Designing a minibinder against a BolA family regulator

The target is a BolA family transcriptional regulator from Pseudomonadota.

Target sequence: MEDVQNKIRDSISKRIAVSHLVVEGDGSHFQAIIVSNAFDKLGRVERHKLVYDALGNCFAEDVHALSFKTYTEDEWKNLK

Starting binder sequence: NNEEEEEARAEELIREIERLASRNPRLARRLAERLENNPPALEILMVMVMDAAYSKLTAEEIIENAREEYGEKAEPAFDVFRELFKLMQ

Predicted starting complex, target first:
């Protein structure tokens, strides 16, 4: 359980400069909150593509069901 | 080097959807009816298709996530997405 969360966390942070990253899950379903200014000026499609590119082959072996939300630092601040 | 370095873009996803629709007249009609004049819903559909291609979520999980994240903007995409999801399986 922690291994899959760590793989997701490591894959994202290796390729995306995150300021805040939360990955949670129950073993079969995982959720992530990804905060990065790398998302600045990117639309919904481009943000999702960037995350899936960062995840790479994680989905081929261990990661099954992942949903995620992407924010810039300003967007994240304004949610609060 | 090449096509793989190009990021998935709205145009690439639209072309794949159009390819599937060209073999499915009912899907093509529904795409036009629901999404032709609704850019936000089309964008949300493309995100949902990416989720289906890369994640092991069910169609209903993807729909529920989109409803939760985008609200009413996502609604026009749902029945089109269900059809696309079946074709992608």
């Amino acid at each position: 359980m922690e291994d899959v969360q760590n793989k997701i966390r490591d894959s994202i942070s290796k390729r995306i400069a995150v300021s805040h990253l939360v990955v949670e899950g129950d073993g079969s379903h995982f959720q992530a909150i990804i905060v990065s200014n790398a998302f600045d000026k990117l639309g919904r499609v481009e943000r999702h593509k960037l995350v899936y590119d960062a995840l790479g082959n994680c989905f081929a072996e261990d990661v099954h069901a992942l949903s995620f939300k992407t924010y810039t630092e300003d967007e994240w601040k304004n949610l609060k | 080097n090449n096509e793989e370095e190009e990021e998935a873009r709205a145009e690439e996803l639209i072309r794949e959807i159009e390819r599937l629709a060209s073999r499915n007249p009912r899907l093509a009609r529904r795409l036009a009816e629901r999404l032709e004049n609704n850019p936000p819903a089309l964008e949300i559909l493309m995100v949902m298709v990416m989720d289906a291609a890369y994640s092991k979520l069910t169609a209903e999980e993807i729909i529920e996530n989109a409803r939760e994240e985008y609200g009413e903007k996502a609604e026009p995409a749902f029945d089109v997405f269900r059809e696309l999801f079946k074709l992608m399986q």

Nothing here has been measured in a laboratory: all structures and effects on binding are a model's predictions.

Problem: In the starting binder, L57 rests against target A65, and K73 lies near the similarly charged target R44. How does L57M/K73E compare with the start?

Solution: It ranks lower, so the start remains the running best. M57 still touches target A65, and E73 forms a salt bridge with target R44. Binder S55 meets target F59 but loses its hydrogen bond to the target L66 backbone, which may outweigh the new charge pair.

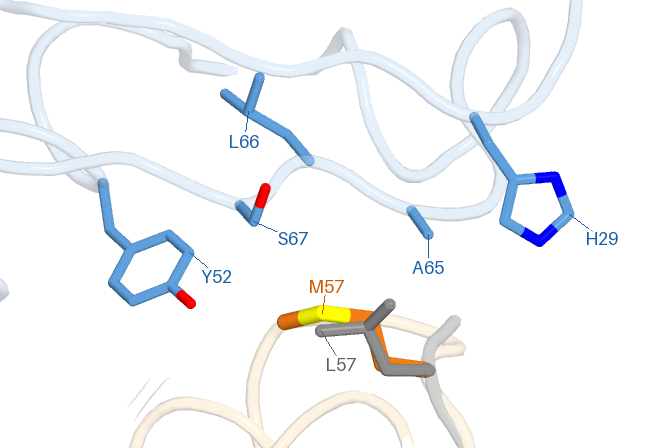
L57M near target A65, L66 and S67, with the old side chain gray, the new one orange and target residues blue. These views use one predicted model apiece and draw its polar contacts as dashes; the text follows the consensus of the predictions, so the two can differ.

Problem: Binder R15, in helix 1, has no lasting target contact, while loop residue K56 touches target H64 and shares a backbone hydrogen bond with it. What does R15E/K56P do?

Solution: The candidate ranks higher and becomes the running best. P56 gives up the hydrogen bond but lies against target H64 and A65. Helix 1 now engages: binder R9 and E16 pair with target E46 and K49, respectively, and binder L13 meets target V45. Either a stiffer loop or the altered helix charge could be responsible.

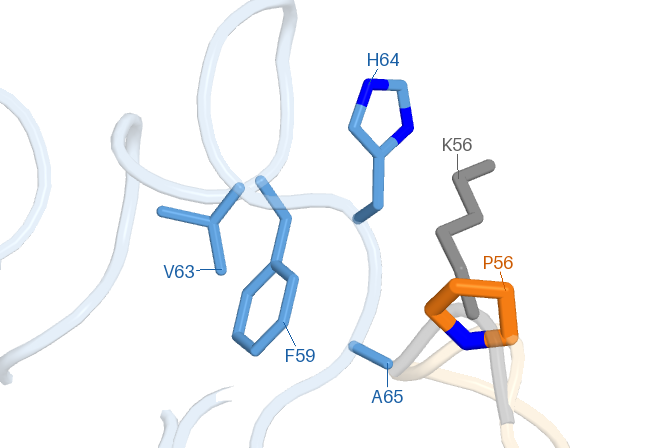
K56P beside target F59, V63, H64 and A65.

Problem: In helix 1, R9 forms a salt bridge with target E46, and A10 makes no consistent contact. Where does R9Y/A10T rank?

Solution: Far lower. Y9 leans on target V45 and K49, and T10 hydrogen-bonds to target E46, but both helix 1 salt bridges disappear. The new contacts seem a poor substitute for complementary charges.

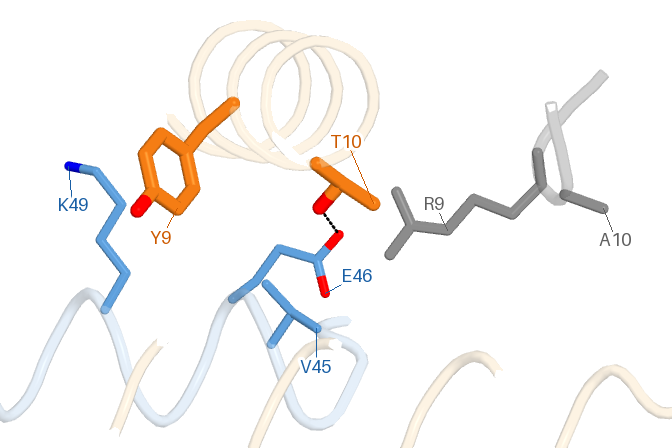
R9Y/A10T near target V45, E46 and K49, with the old binder overlaid on the new pose.

Problem: Binder I44, in helix 3, touches target R44. In helix 4, E61 grazes target H29 and E68 pairs with target K69. What follows from I44L/E61D/E68R?

Solution: This candidate ranks far lower. None of the new side chains holds a target contact, and binder E43 loses its salt bridge to target R44. Placing a positive charge near target K69 is a plausible cause, though the mutations cannot be separated.

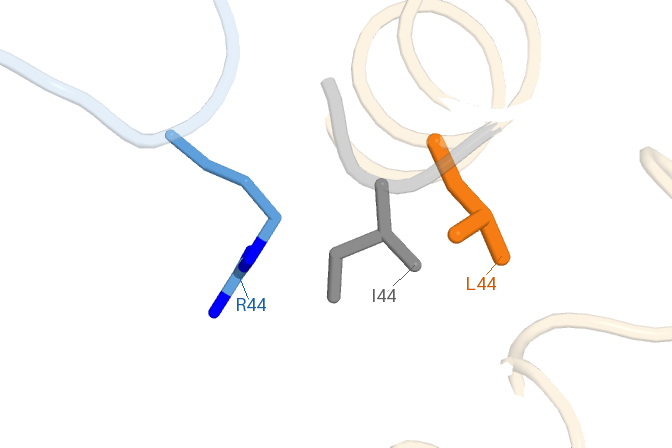
I44L beside target R44.

Problem: Helix 3 residue V47 sits against target R44, V45 and H48, and P56 against target H64 and A65. How does V47I/P56K fare?

Solution: It ranks lower than the running best. I47 keeps the same partners, and K56 restores the backbone bond to target H64. However, binder E16, E43 and I44 each lose a contact, so the larger isoleucine may nudge its neighbors out of place.

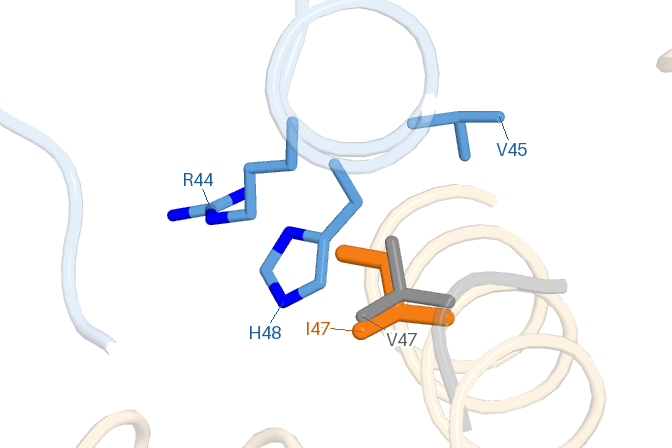
V47I against target R44, V45 and H48.

Problem: Helix 3 residue D51 hydrogen-bonds to target H48 and Y52, while I44 touches target R44 and E68 pairs with target K69. What happens with I44L/D51N/E68M?

Solution: The result ranks far lower, and the model cannot place the binder reliably. New contacts are therefore unknown. Removing the acids may weaken the predicted binding, since methionine cannot form a salt bridge and asparagine accepts hydrogen bonds less strongly than aspartate.

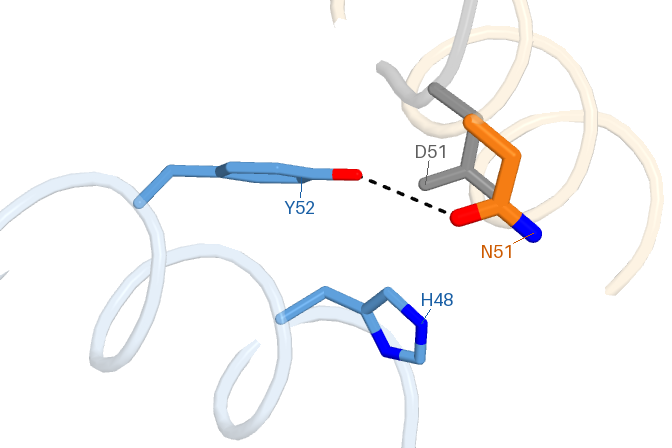
D51N near target H48 and Y52.

Problem: D51R/E68D changes the same acids, the partners of target H48 and Y52 and of target K69. How does it compare?

Solution: It ranks far lower. R51 bonds to target H48 but not Y52, and D68 hardly reaches target K69. Aspartate keeps the charge of glutamate but is a carbon shorter, so reach may matter here, alongside the bulk and reversed charge at 51.

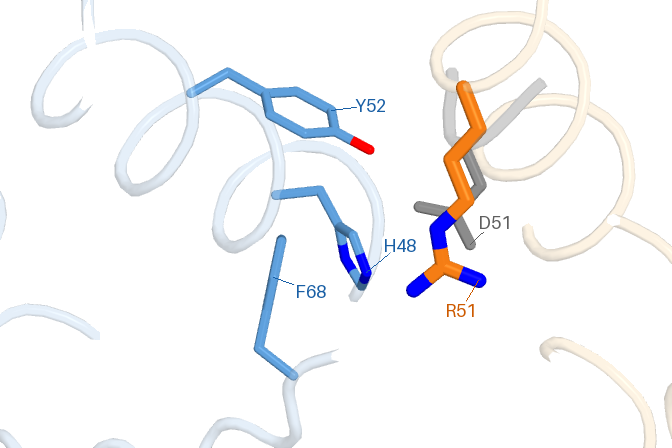
D51R among target H48, Y52 and F68.

Problem: Binder D51 bonds to target H48 and Y52, and L57 only brushes target A65 and L66. Where does D51F/L57I land?

Solution: Lower than the running best. F51 settles against target H48, S67 and F68, and I57 against target A65. Binder E43 leaves target R44 and approaches the like-charged target E46. The ring's packing may only partly repay the lost hydrogen bonds.

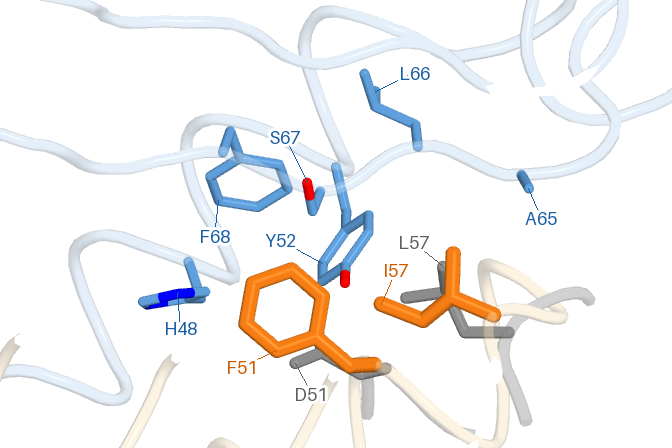
D51F/L57I with target H48, Y52 and A65 through F68.

Problem: Binder R9 pairs with target E46, helix 3 residue E43 pairs with target R44 and touches V45, and L57 brushes target A65 and L66. What does R9Y/E43K/L57W do?

Solution: It ranks far lower, with no dependable binding arrangement. Lysine would bring a positive charge toward target R44, and tyrosine cannot keep the salt bridge to target E46. Either could hurt, as could tryptophan's bulk.

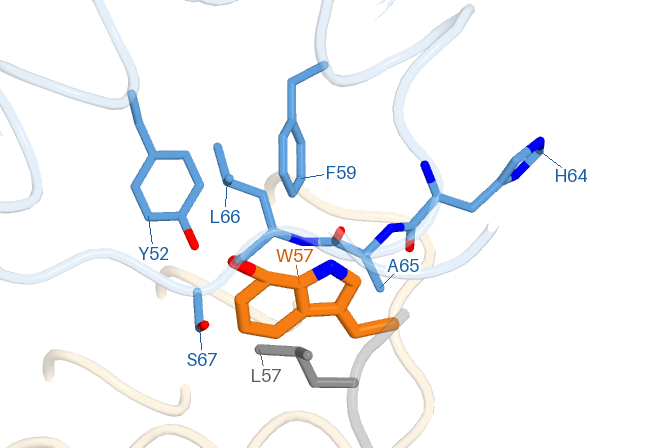
L57W near target Y52, F59 and H64 through S67.

Problem: P40, in helix 3, skims target R44, while Y70, in helix 4, rests against it. How does P40W/Y70Q rank?

Solution: The pair ranks lower. W40 finds no lasting partner, and although Q70 still touches target R44, binder E43 loses its salt bridge there and sits near target E46. The mutations probably disturb the fit around this arginine.

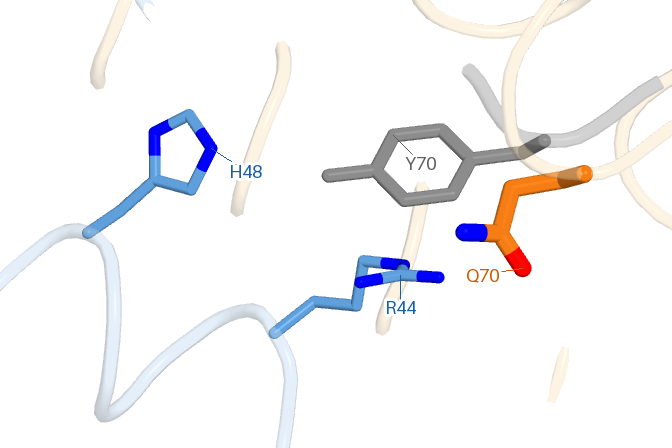
Y70Q beside target R44 and H48.

Problem: Helix 1 residue R19 has no regular target partner, P40 skims target R44, and P56 touches target H64 and A65. What comes of R19E/P40V/P56K?

Solution: This combination ranks lower. E19 and V40 add no contact, while K56 regains the backbone bond to target H64. Binder E16 loses its salt bridge to target K49, and D51 its bond to target H48, which may cost more than the loop gains.

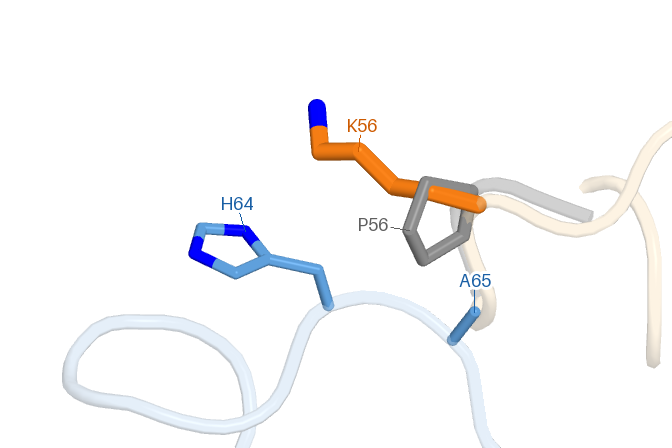
P56K beside target H64 and A65.

Problem: Loop residue S55 touches target F59 and bonds to the target L66 backbone, P56 meets target H64 and A65, and E61 grazes target H29. How does S55T/P56K/E61L fare?

Solution: It ranks higher, and all three mutations are carried forward. T55 lies against target Y52 and K56 against target V63, while L61 still only grazes target H29. Binder L57 now packs against target A65 and L66, and binder N65 bonds to target S67, suggesting a better seat along the target strand. P56K also appears in lower-ranking candidates, so its effect may depend on its companions.

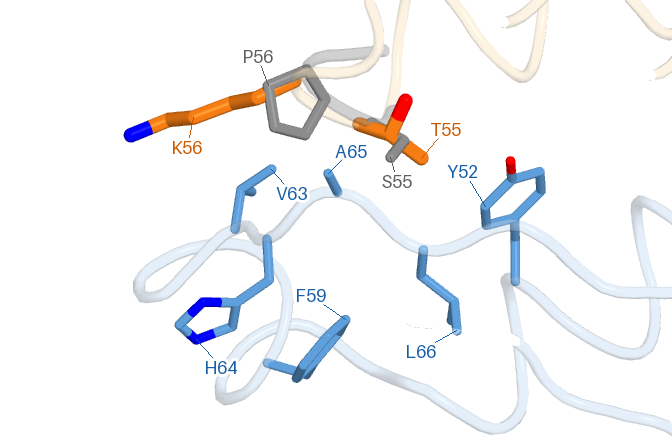
S55T/P56K near target Y52, F59 and V63 through L66.

Problem: Binder E43 pairs with target R44, V47 sits against target R44, V45 and H48, and K56 touches target V63. What is the effect of E43S/V47E/K56F?

Solution: The candidate ranks far lower and yields no trustworthy complex. A likely explanation is that it removes a salt bridge while pushing a charge into a spot suited to nonpolar packing.

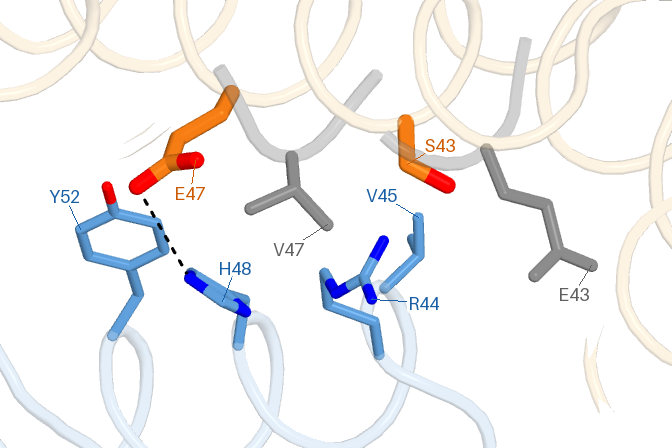
E43S/V47E near target R44, V45, H48 and Y52.

Problem: E43Q/K56Y replaces the acid that meets target R44 and V45, and the lysine beside target V63. Where does it rank?

Solution: It comes out far lower, and the binder's placement is uncertain. Glutamine is nearly glutamate's shape without its charge, which points to a need for the acid at 43. An aromatic residue at 56, also present in the previous candidate, could share the blame.

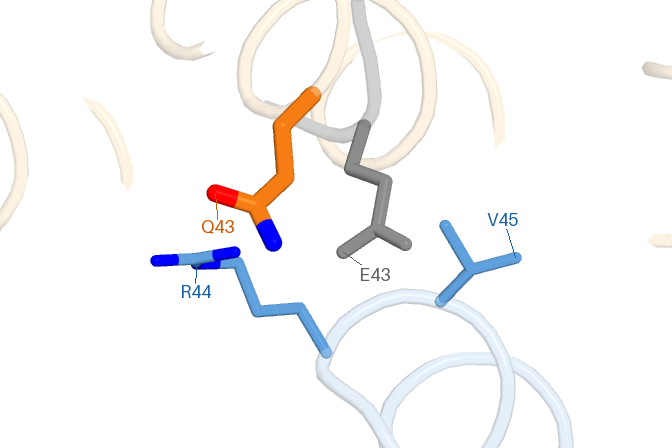
E43Q near target R44 and V45, with the variant overlaid on the earlier design's pose.

Problem: L27, in helix 2, has no stable target contact, and E69, in helix 4, just reaches target K69. What does L27R/E69L do?

Solution: Ranking higher, it takes over as the running best. R27 makes no lasting target contact, but L69 packs against target K69 and Y71, and binder L57 and N65 both settle onto target S67. Leucine probably suits the tyrosine ring and the lysine's hydrocarbon stem, although an indirect contribution from R27 remains possible.

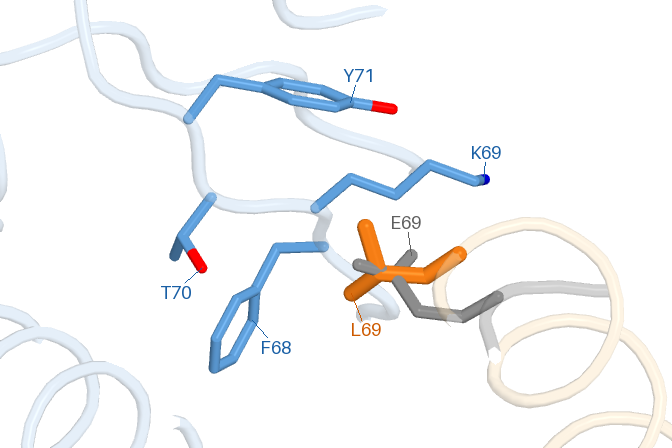
E69L beside target F68, K69, T70 and Y71.

Problem: Binder E16 forms a salt bridge with target K49, and D51 bonds to target H48 and Y52. How does E16F/D51G compare?

Solution: It ranks far lower, leaving no reliable structure to inspect for contacts. Neither replacement can supply the old polar interactions, and glycine may also loosen helix 3.

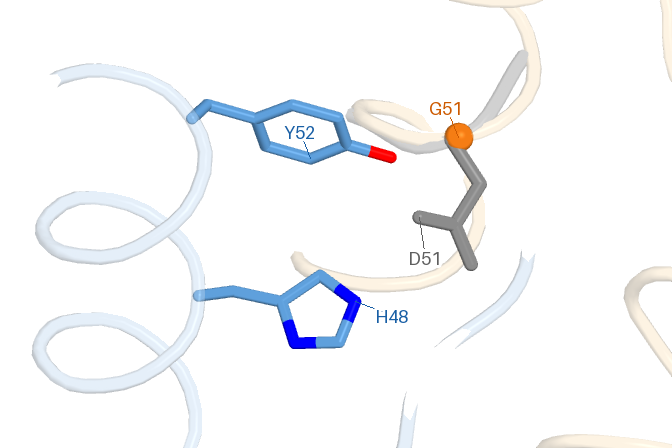
D51G near target H48 and Y52, with the variant superimposed on the earlier design's pose.

Problem: In helix 3, I44 touches target R44, and M50 lies across target V45, H48 and K49. Binder L69 meets target K69 and Y71. What happens with I44Y/M50Y/L69E?

Solution: Together they rank far lower. Y44 keeps target R44, Y50 trades target H48 for Y52, and E69 only brushes the target strand. Binder E43 also loses its salt bridge. Rigid rings may fit poorly along the target helix, compounding the loss of leucine's packing.

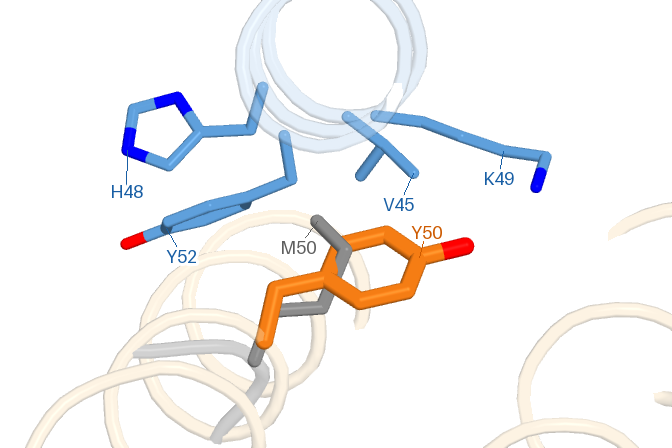
M50Y against target V45, H48, K49 and Y52.

Problem: Binder L61 grazes target H29, and L69 rests on target K69 and Y71. How does L61E/L69E, which restores both original glutamates, fare?

Solution: It ranks lower, and the leucines stay. E61 hydrogen-bonds to target H29, but E69 scarcely touches the target strand, and binder N65 loses its bonds to target K69 and the F68 backbone. This supports a role for strand contacts without isolating either leucine.

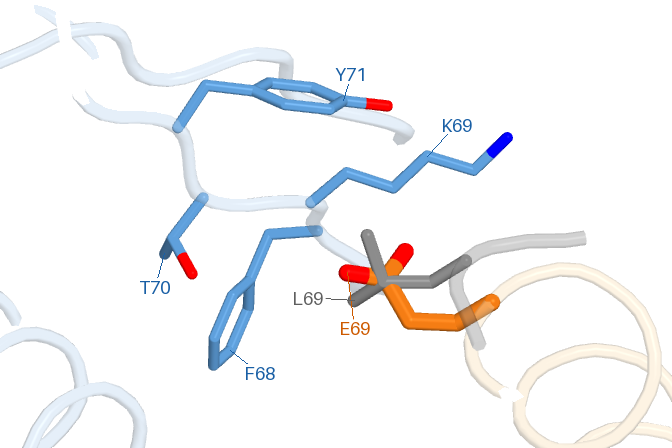
L69E beside target F68, K69, T70 and Y71.

The best design overall carries R15E/L27R/S55T/E61L/E69L, with position 56 back at its original lysine. It ranks far higher than the start, and its interface is predicted with confidence.

Final binder sequence: NNEEEEEARAEELIEEIERLASRNPRRARRLAERLENNPPALEILMVMVMDAAYTKLTAELIIENARELYGEKAEPAFDVFRELFKLMQ

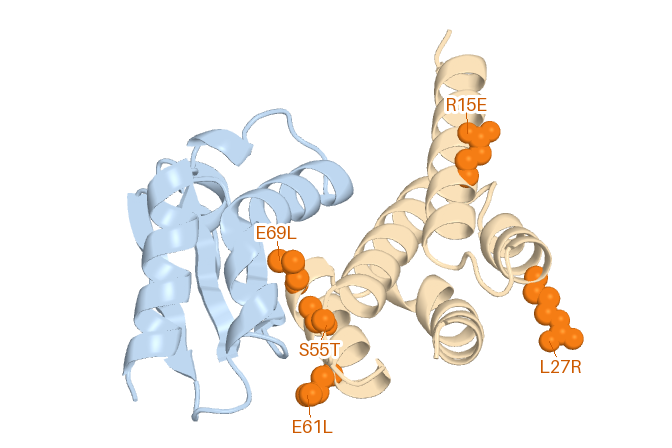
The final complex, with the target pale blue, the binder pale orange and side chains that differ from the start as orange spheres.

The predictions favor a binder whose helix 3 lays nonpolar side chains (I44, M46, V47, M50 and Y54) along the target helix from R44 to Y52. Among them they favor two acids: E43 for target R44, and D51 for target H48 and Y52. Binder Y70 also flanks target R44, while R9 and E16 supply opposite charges for target E46 and K49.

Along the target stretch from H64 to Y71, the favored binder offers a backbone hydrogen bond at 56, leucines at 57 and 69, a hydrogen-bonding asparagine at 65, and a glutamate at 68 long enough to reach target K69. Nearby, a small threonine at 55 meets target Y52 and F59.

The predictions disfavor candidates that neutralize or reverse the acids at binder positions 43, 51 and 68, put a charge at 47, or place aromatic rings at 9, 16, 44, 50 or 56. Because every candidate combines mutations, these preferences are inferences, and a new contact is best weighed against whatever is lost elsewhere.